Tuning an antibody against a cellulose binding domain-containing protein

The target is a cellulose binding domain-containing protein from an uncultured Acetatifactor species.

Target sequence: MVTAKVVTSWESGGATYFQYDLTLSNETDTRQDGWTIRLTFSSDITLQNGWNGNYEVNGNVLTISSMDYNAKIEKGGSVDDVGFVIQTDADCTLGN

Starting antibody Fv, numbered sequentially along each chain: VH: EVKLLESGPGLVQPSQTLSLTCTVSGFPYNFPAVSWVRQPPGKGLEWIAAIFFMDYAKYNSALKSRLSINRDTSKSQVFLKMNSLQTEDTAIYFCTRYTGFTGFGYWGPGTMVTVSS VL: DIQMTQSPPSLSASLGDKVTITCQASQDVDYYVAWYQQKPGKAPRQLIRYTSTLSLGTPSRFSGSGSGRDFSFSISNVASEDIASYYCLQSDDDPTFGAGTKLEIK

Structure prediction before any mutation:
């Protein structure tokens, strides 16, 4: 299960920026080994920085996949230190 | 291994400007959101400032008029200035890493600042 | 600013006791609460994050629970090394700490 939080947002040079932090929890009965998250935004985004994941942007979709060091999530465990900064339109929101 | 290390002047006089440096190393990525937290002797913890990506800064509202936070990414250093020091600013000042989910997971050992004439 | 009302301000416990510390937020902070242990002359150490997740190296006798405005932190089987001050923190907005709880062993 993926939970996302807007940590902060700001404007610079006429553009809007958002920092998102993520937590990934393993609510299954088995250890997870490797993960991929797809986040769809209401408009196109530009990735400024991302950490603790491999990041790929396609228009309004951000794909995040595990690093070797955080690919394994024990039953009931979580990965809490994944996050990124994106440049967006001011009204851009994370969708379902 | 993540490390944060504060350095500062130790003893300063009232009305002077405090300058603190936090040196950061060991993150597996190149973007730490860095925060300062202080603790007056025998008292609780108080968040005072944070610096984010692109030098975006946030400040404790009660202290904002006296504070500035900046960084030099080439040296992996974060700088805090506090103007118009008063004896009530005597505290241990800690440098921390900040995230919204985890709060302050990594702490420096702190540096003591005494404001006394 | 979000205020964290931490209670009690001090506790005295016997070895092996279970103790509970509470924090109440002035508004809903979802699950964005962490708990810190601080020994004299040392930096705080995070024991629990995101209400109930044990931080790396935290013994399982520490626990956290709650949501929204009301949060609890418990130590089961209190040991002498638990002599410290304990603080809650909310990080839903600009971070704020509770006033702290000093734990002593009698």
């Amino acid at each position: 299960m993926v939970t996302a939080k807007v940590v902060t947002s700001w404007e610079s040079g006429g553009a809007t920026y958002f920092q998102y932090d993520l937590t990934l929890s393993n609510e299954t009965d088995t250890r997870q080994d490797g993960w991929t998250i797809r986040l769809t935004f209401s408009s196109d985004i530009t990735l400024q920085n991302g950490w603790n994941g491999n990041y790929e942007v396609n228009g309004n979709v951000l794909t995040i996949s595990s690093m070797d060091y955080n690919a394994k999530i024990e039953k009931g465990g979580s990965v809490d230190d994944v996050g990124f900064v994106i440049q967006t339109d001011a009204d851009c929101t994370l969708g379902n | 291994e993540v490390k944060l290390l504060e350095s500062g002047p130790g003893l300063v006089q009232p009305s002077q400007t405090l300058s603190l440096t936090c040196t950061v190393s060991g993150f597996p990525y190149n973007f730490p959101a860095v925060s300062w937290v202080r603790q007056p002797p025998g008292k609780g913890l108080e968040w005072i400032a944070a610096i984010f990506f692109m030098d975006y800064a946030k400040y404790n509202s009660a202290l904002k008029s006296r504070l500035s936070i900046n960084r030099d990414t080439s040296k992996s250093q974060v700088f805090l200035k506090m103007n118009s020091l008063q004896t009530e600013d005597t505290a241990i000042y800690f440098c921390t890493r900040y995230t919204g989910f985890t709060g302050f997971g990594y702490w420096g050992p702190g540096t003591m600042v005494t404001v006394s004439s | 600013d979000i205020q964290m009302t931490q209670s009690p301000p001090s506790l005295s416990a016997s070895l092996g006791d279970k103790v509970t510390i509470t924090c109440q937020a002035s508004q809903d902070v979802d699950y964005y609460v962490a708990w810190y242990q601080q020994k004299p002359g040392k930096a705080p150490r995070q024991l629990i994050r995101y209400t109930s997740t044990l931080s790396l190296g935290t013994p399982s006798r520490f626990s956290g629970s709650g949501s929204g405005r009301d949060f609890s932190f418990s130590i089961s089987n209190v040991a002498s090394e638990d002599i410290a001050s304990y603080y809650c923190l909310q990080s839903d907005d600009d971070p704020t700490f509770g006033a702290g709880t000093k734990l002593e062993i009698k």

Every structure and outcome here is a computer's prediction, and none comes from an experiment.

The first step combines heavy-chain F101I with light-chain Y50T and T53L. Heavy-chain Phe101 lies across the target's Thr3, Ala4, Lys5, Asp21, Leu22 and Thr23, while light-chain Tyr50 and Thr53 only graze target Thr3 and Ser78, respectively. Predicted binding is about unchanged, so the starting design remains the parent sequence. The isoleucine lets go of target Thr3 and Ala4, but light-chain Tyr31 gains a hydrogen bond to that threonine, which may compensate.

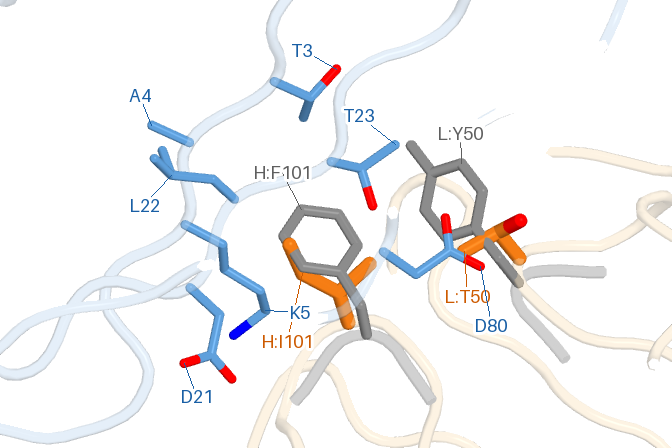
Heavy-chain F101I and light-chain Y50T near target Thr3, Lys5 and Asp21, with old side chains gray, new ones orange and target residues blue. In every panel, a dashed line is a polar contact in that particular model; the description keeps to bonds found in a majority of the models.

Next come heavy-chain F52N, Y56F and G100S. Phe52 rests on target Thr8, Tyr56 on target Thr8 and Trp10, and Gly100 makes a backbone hydrogen bond to target Asp21. The set is predicted to diminish binding. The serine keeps that bond and reaches target Lys5, but the asparagine and the new phenylalanine both leave target Thr8. Uncovering this strand residue is a plausible cost.

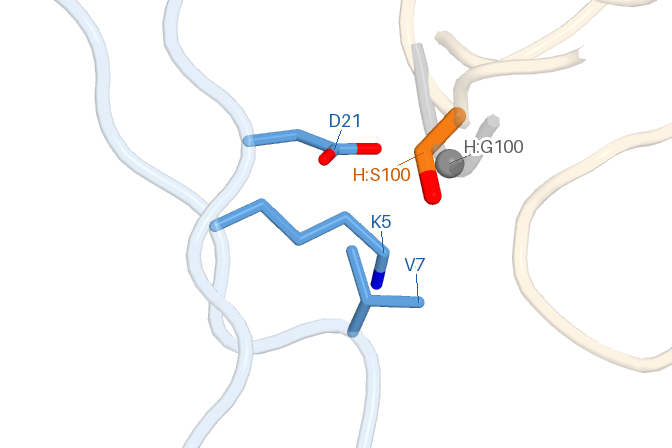
Heavy-chain G100S with target Lys5, Val7 and Asp21.

Heavy-chain K58W is paired with light-chain R49S. The lysine brushes target Thr8, and the arginine, a framework residue, forms a salt bridge with target Asp80. This step is predicted to diminish binding sharply, and no reliable pose emerges. Serine cannot replace the lost charge, though the bulky tryptophan could also be responsible.

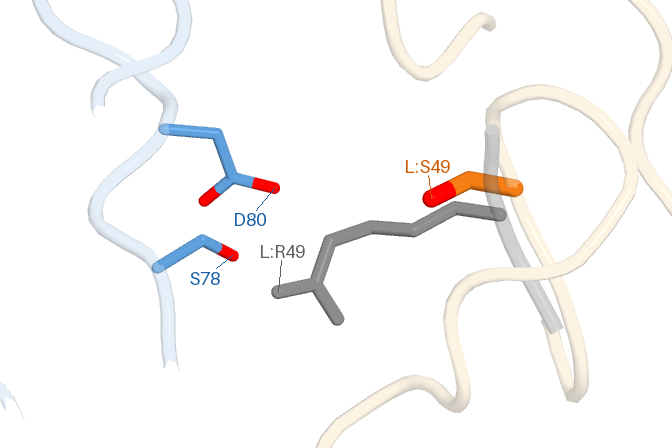
Light-chain R49S with target Ser78 and Asp80.

The following step makes heavy-chain A33V and Y56H. Ala33 has no lasting contact, and Tyr56 sits against target Thr8 and Trp10. Together they are predicted to boost binding, and both enter the parent sequence. The histidine keeps the packing and adds a hydrogen bond to target Thr8, as a ring with polar nitrogens can. The valine skims target Gln19, and heavy-chain Phe52 now reaches target Val7, so either swap may contribute.

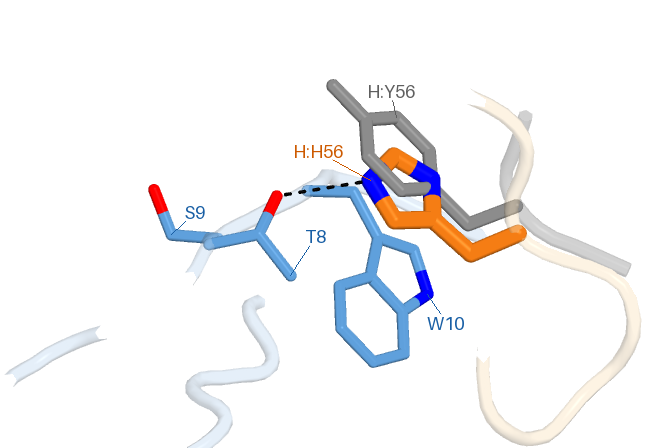
Heavy-chain Y56H with target Thr8, Ser9 and Trp10.

Heavy-chain T102R replaces a threonine in CDR-H3 that only just reaches target Asp80. The swap is predicted to diminish binding. The arginine does form a salt bridge with that aspartate, but heavy-chain Phe52 loses target Val7 and heavy-chain Phe101 loses target Thr23. In this setting, fitting the long side chain may disturb packing elsewhere.

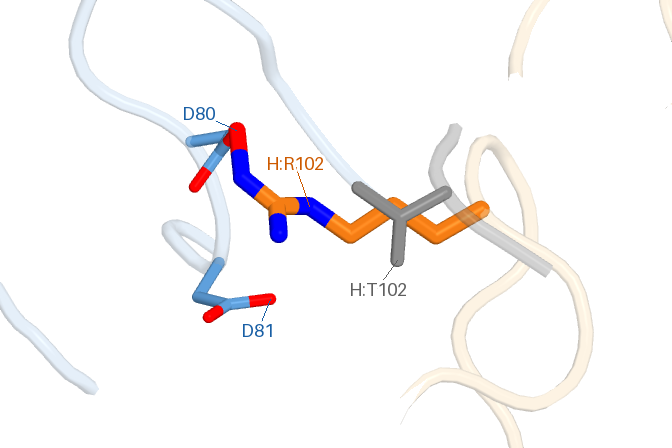
Heavy-chain T102R with target Asp80 and Asp81.

Heavy-chain Y29F removes the hydroxyl from a CDR-H1 tyrosine that leans on target Trp51, Asn52 and Tyr69. Predicted binding holds about level, and the parent sequence stays. The phenylalanine retains only target Tyr69, suggesting that the tyrosine's other contacts bring little net benefit.

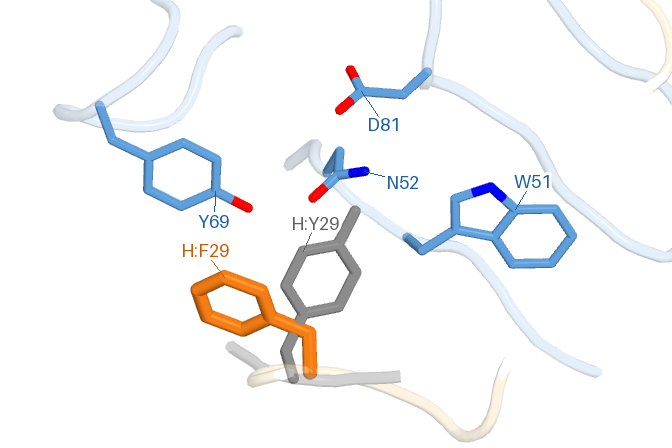
Heavy-chain Y29F with target Trp51, Asn52, Tyr69 and Asp81.

Heavy-chain Y29H, F52K and F53W then change three rings at once. Tyr29 meets target Trp51, Asn52 and Tyr69, Phe52 covers target Val7 and Thr8, and Phe53 lies on target Gln48, Asn49 and Val85. The combination is predicted to diminish binding greatly, leaving no dependable pose. A charge on the valine and threonine patch could be costly, as could a larger ring next door, but the swaps cannot be separated.

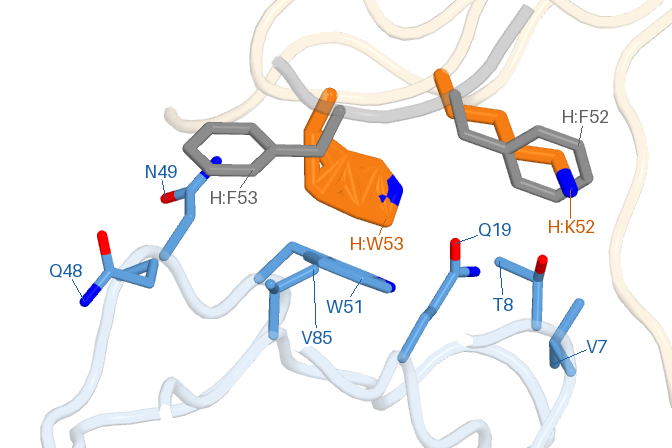
Heavy-chain F53W and F52K with target Val7, Thr8, Gln48, Asn49 and Val85.

Light-chain Y32K, S91G and D92N all surround target Lys5. The tyrosine presses against it, the serine grazes it, and the aspartate hydrogen-bonds to it through its backbone. Here too the swaps are predicted to diminish binding steeply, and the complex cannot be placed with confidence. Adding a positive charge and removing a negative one probably makes this site inhospitable to the target's lysine.

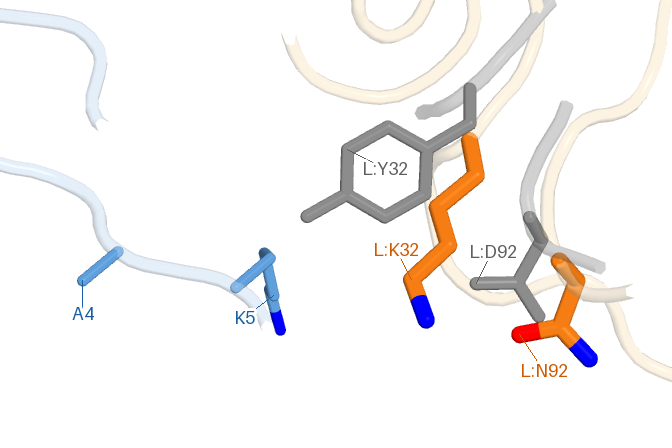
Light-chain Y32K and D92N with target Ala4 and Lys5.

Another step joins heavy-chain N30V and M54N. Asn30 hydrogen-bonds to the backbone of target Gly50 and touches target Trp51, while Met54 nestles against target Trp10 and Tyr17. The pair is predicted to diminish binding by a wide margin. Valine stays on target Trp51 but has no polar group for the hydrogen bond, and the shorter asparagine keeps target Trp10 while losing Tyr17. Both losses may matter.

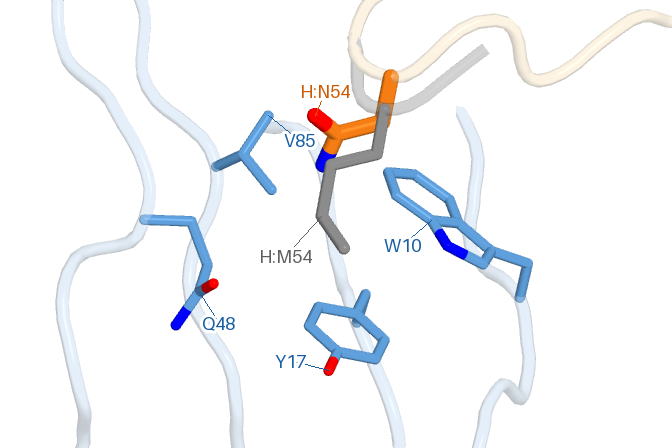
Heavy-chain M54N with target Trp10, Tyr17, Gln48 and Val85.

Heavy-chain F52L and G100E arrive with light-chain Y32G. The old residues supply, in order, packing on target Val7 and Thr8, the backbone bond to target Asp21, and packing on target Lys5. These swaps are predicted to diminish binding severely, with no trustworthy pose to inspect. Two rings are gone, and a glutamate beside the target's aspartate would likely be repelled.

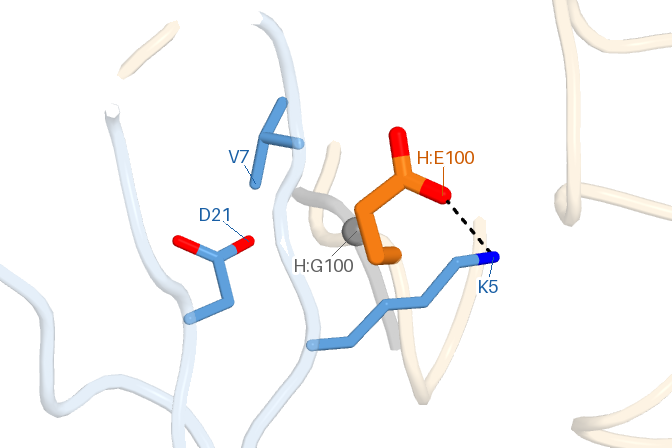
Heavy-chain G100E with target Lys5, Val7 and Asp21.

Heavy-chain F31N alters a CDR-H1 residue that touched target Trp51 at the start but has no stable contact in the current parent sequence. It is predicted to boost binding substantially and is carried forward. The asparagine makes no stable contact either, while heavy-chain Pro28 gains target Tyr69 and heavy-chain Asn30 loses its packing on target Trp51. These small shifts hardly explain the gain; perhaps the loop settles more easily without an idle hydrophobic ring.

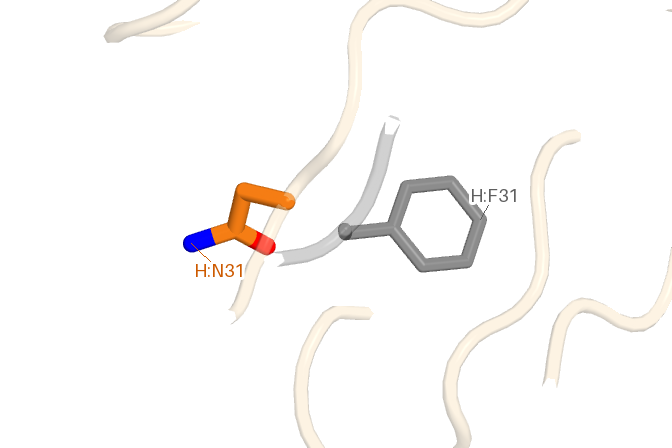
Heavy-chain F31N, with no target residue near enough to draw.

Heavy-chain T102R returns on this new parent sequence, where the threonine still skims target Asp80. Once again it is predicted to diminish binding. The salt bridge forms, and light-chain Arg49 now packs on the same aspartate. The contacts show no clear cause, though the cost of shedding water from charged groups can offset a salt bridge.

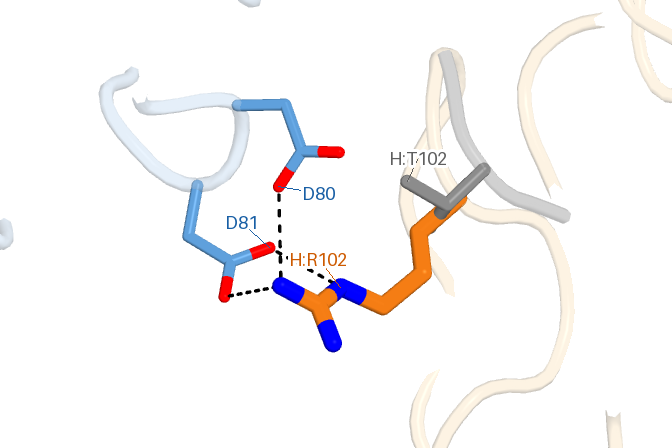
Heavy-chain T102R with target Asp80 and Asp81.

Now heavy-chain T102R is combined with light-chain Y32F, replacing the threonine near target Asp80 and the tyrosine against target Lys5. This pairing is also predicted to diminish binding. The arginine makes its salt bridge and the phenylalanine stays on the target's lysine. That packing apparently needs no hydroxyl, but removing it does not rescue the design.

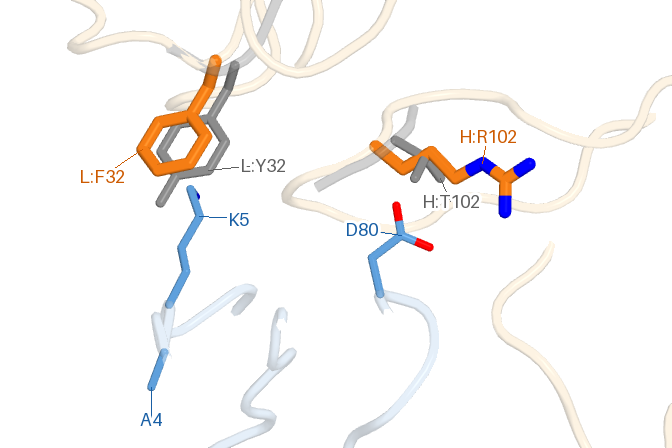
Light-chain Y32F and heavy-chain T102R with target Ala4, Lys5 and Asp80.

Heavy-chain V34I and light-chain V29I each enlarge a valine that has no persistent contact with the target. Binding is predicted to stay much the same, and neither is kept. The isoleucines also stay clear of the target, which probably explains the indifference.

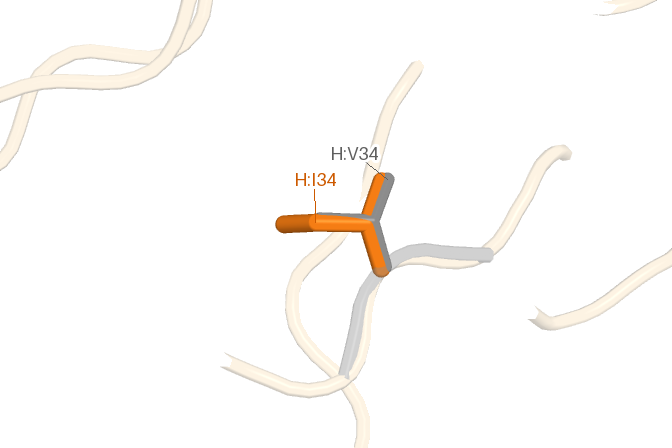
Heavy-chain V34I, with no target residue within drawing range.

Heavy-chain M54L comes with H56Y, which restores the original tyrosine. Met54 touches target Trp10 and Tyr17, and His56 packs on target Thr8 and Trp10 while hydrogen-bonding to the threonine. The step is predicted to diminish binding. The tyrosine keeps the packing without the bond, and the leucine holds only target Tyr17. As with asparagine earlier, leucine seems to lack the flexible reach that lets methionine span both target rings.

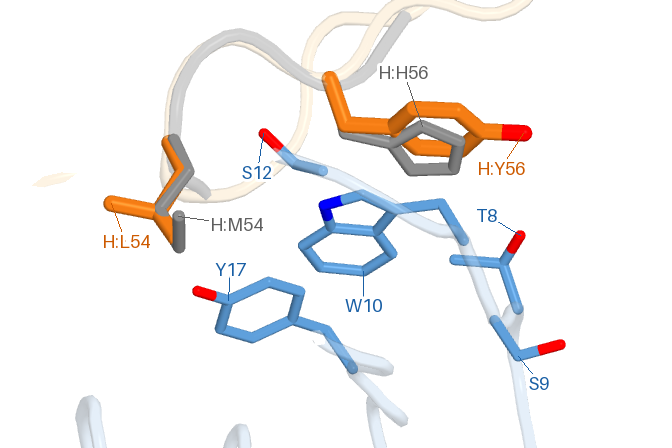
Heavy-chain H56Y and M54L with target Thr8, Trp10 and Tyr17.

Heavy-chain F52G is tried with light-chain S91R and D92N. The phenylalanine covers target Val7 and Thr8, the serine brushes target Lys5, and the aspartate holds that lysine by a backbone hydrogen bond and a salt bridge. The trio is predicted to diminish binding dramatically, and no credible pose is found. Glycine offers no side chain for packing, and the light-chain swaps again put positive charge near the target's lysine.

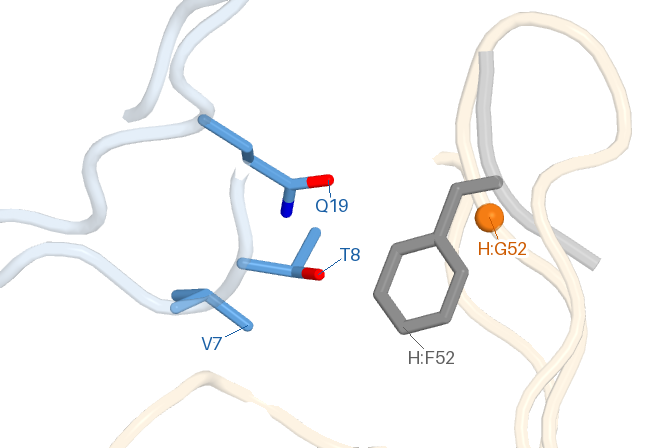
Heavy-chain F52G with target Val7, Thr8 and Gln19.

Heavy-chain Y29S is then combined with heavy-chain T102R and light-chain Y32F. In the same order, the old residues lie on target Trp51 and Asn52, graze target Asp80, and pack on target Lys5. The three are predicted to boost binding, and all are kept. The serine only skims target Asn52, but heavy-chain Asn31 and Pro32 now settle onto target Trp51. The arginine bridges to target Asp80, and the phenylalanine stays on target Lys5.

Since the other two swaps diminished predicted binding on this same parent sequence, Y29S makes the difference, although it is never tested alone. A small residue probably lets CDR-H1 close around the target's tryptophan, which the similarly bulky phenylalanine of Y29F would not.

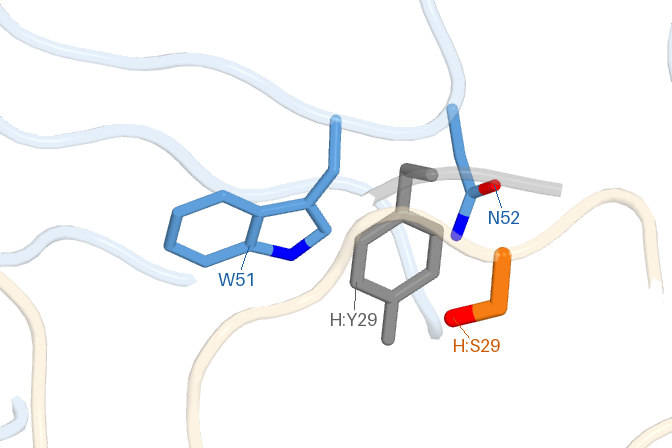
Heavy-chain Y29S with target Trp51 and Asn52.

That design is the best overall. It carries heavy-chain Y29S, F31N, A33V, Y56H and T102R plus light-chain Y32F, has a confidently modelled interface, and is predicted to bind far better than the start.

Its sequence: VH: EVKLLESGPGLVQPSQTLSLTCTVSGFPSNNPVVSWVRQPPGKGLEWIAAIFFMDHAKYNSALKSRLSINRDTSKSQVFLKMNSLQTEDTAIYFCTRYTGFRGFGYWGPGTMVTVSS VL: DIQMTQSPPSLSASLGDKVTITCQASQDVDYFVAWYQQKPGKAPRQLIRYTSTLSLGTPSRFSGSGSGRDFSFSISNVASEDIASYYCLQSDDDPTFGAGTKLEIK

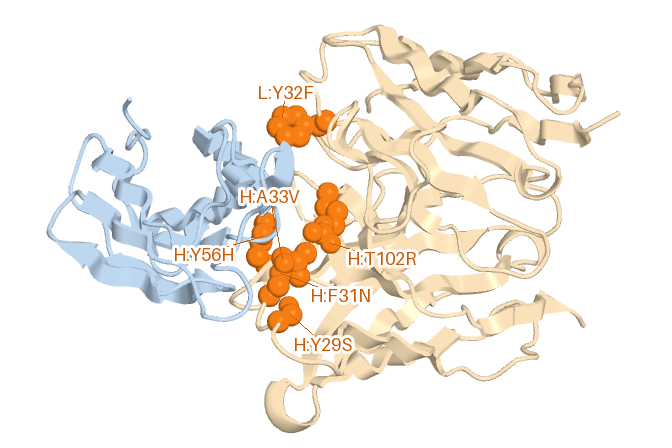
The whole final complex, with the target pale blue, the binder pale orange and side chains that differ from the start as orange spheres.

Along the target's strands, the predictions favor broad packing with well-placed hydrogen bonds. Heavy-chain Phe52 covers target Val7 and Thr8, and every design replacing it fares worse, though always with other swaps present. Heavy-chain Phe53 lies on target Trp10, Gln48, Asn49 and Val85, heavy-chain Met54 spans target Trp10 and Tyr17, and heavy-chain His56 adds a bond to target Thr8. In CDR-H3, Gly100 offers its backbone to target Asp21, and position 101 suits a hydrophobic side chain.

Around target Trp51, they favor small or polar residues at heavy-chain positions 29 and 31, with heavy-chain Asn30 bonding to the target's Gly50 backbone. Target Lys5 appears to want a ring at light-chain position 32 and an acid at 92. Target Asp80 pairs with light-chain Arg49, while a second arginine at heavy-chain 102 belongs to an improved design only alongside Y29S.

The predictions argue against positive charge near target Lys5, negative charge near target Asp21, and stripping the CDR-H2 packing, although these warnings all come from combined swaps. They also show that a new salt bridge does not guarantee a gain, and that a loop residue with no target contact can matter a great deal.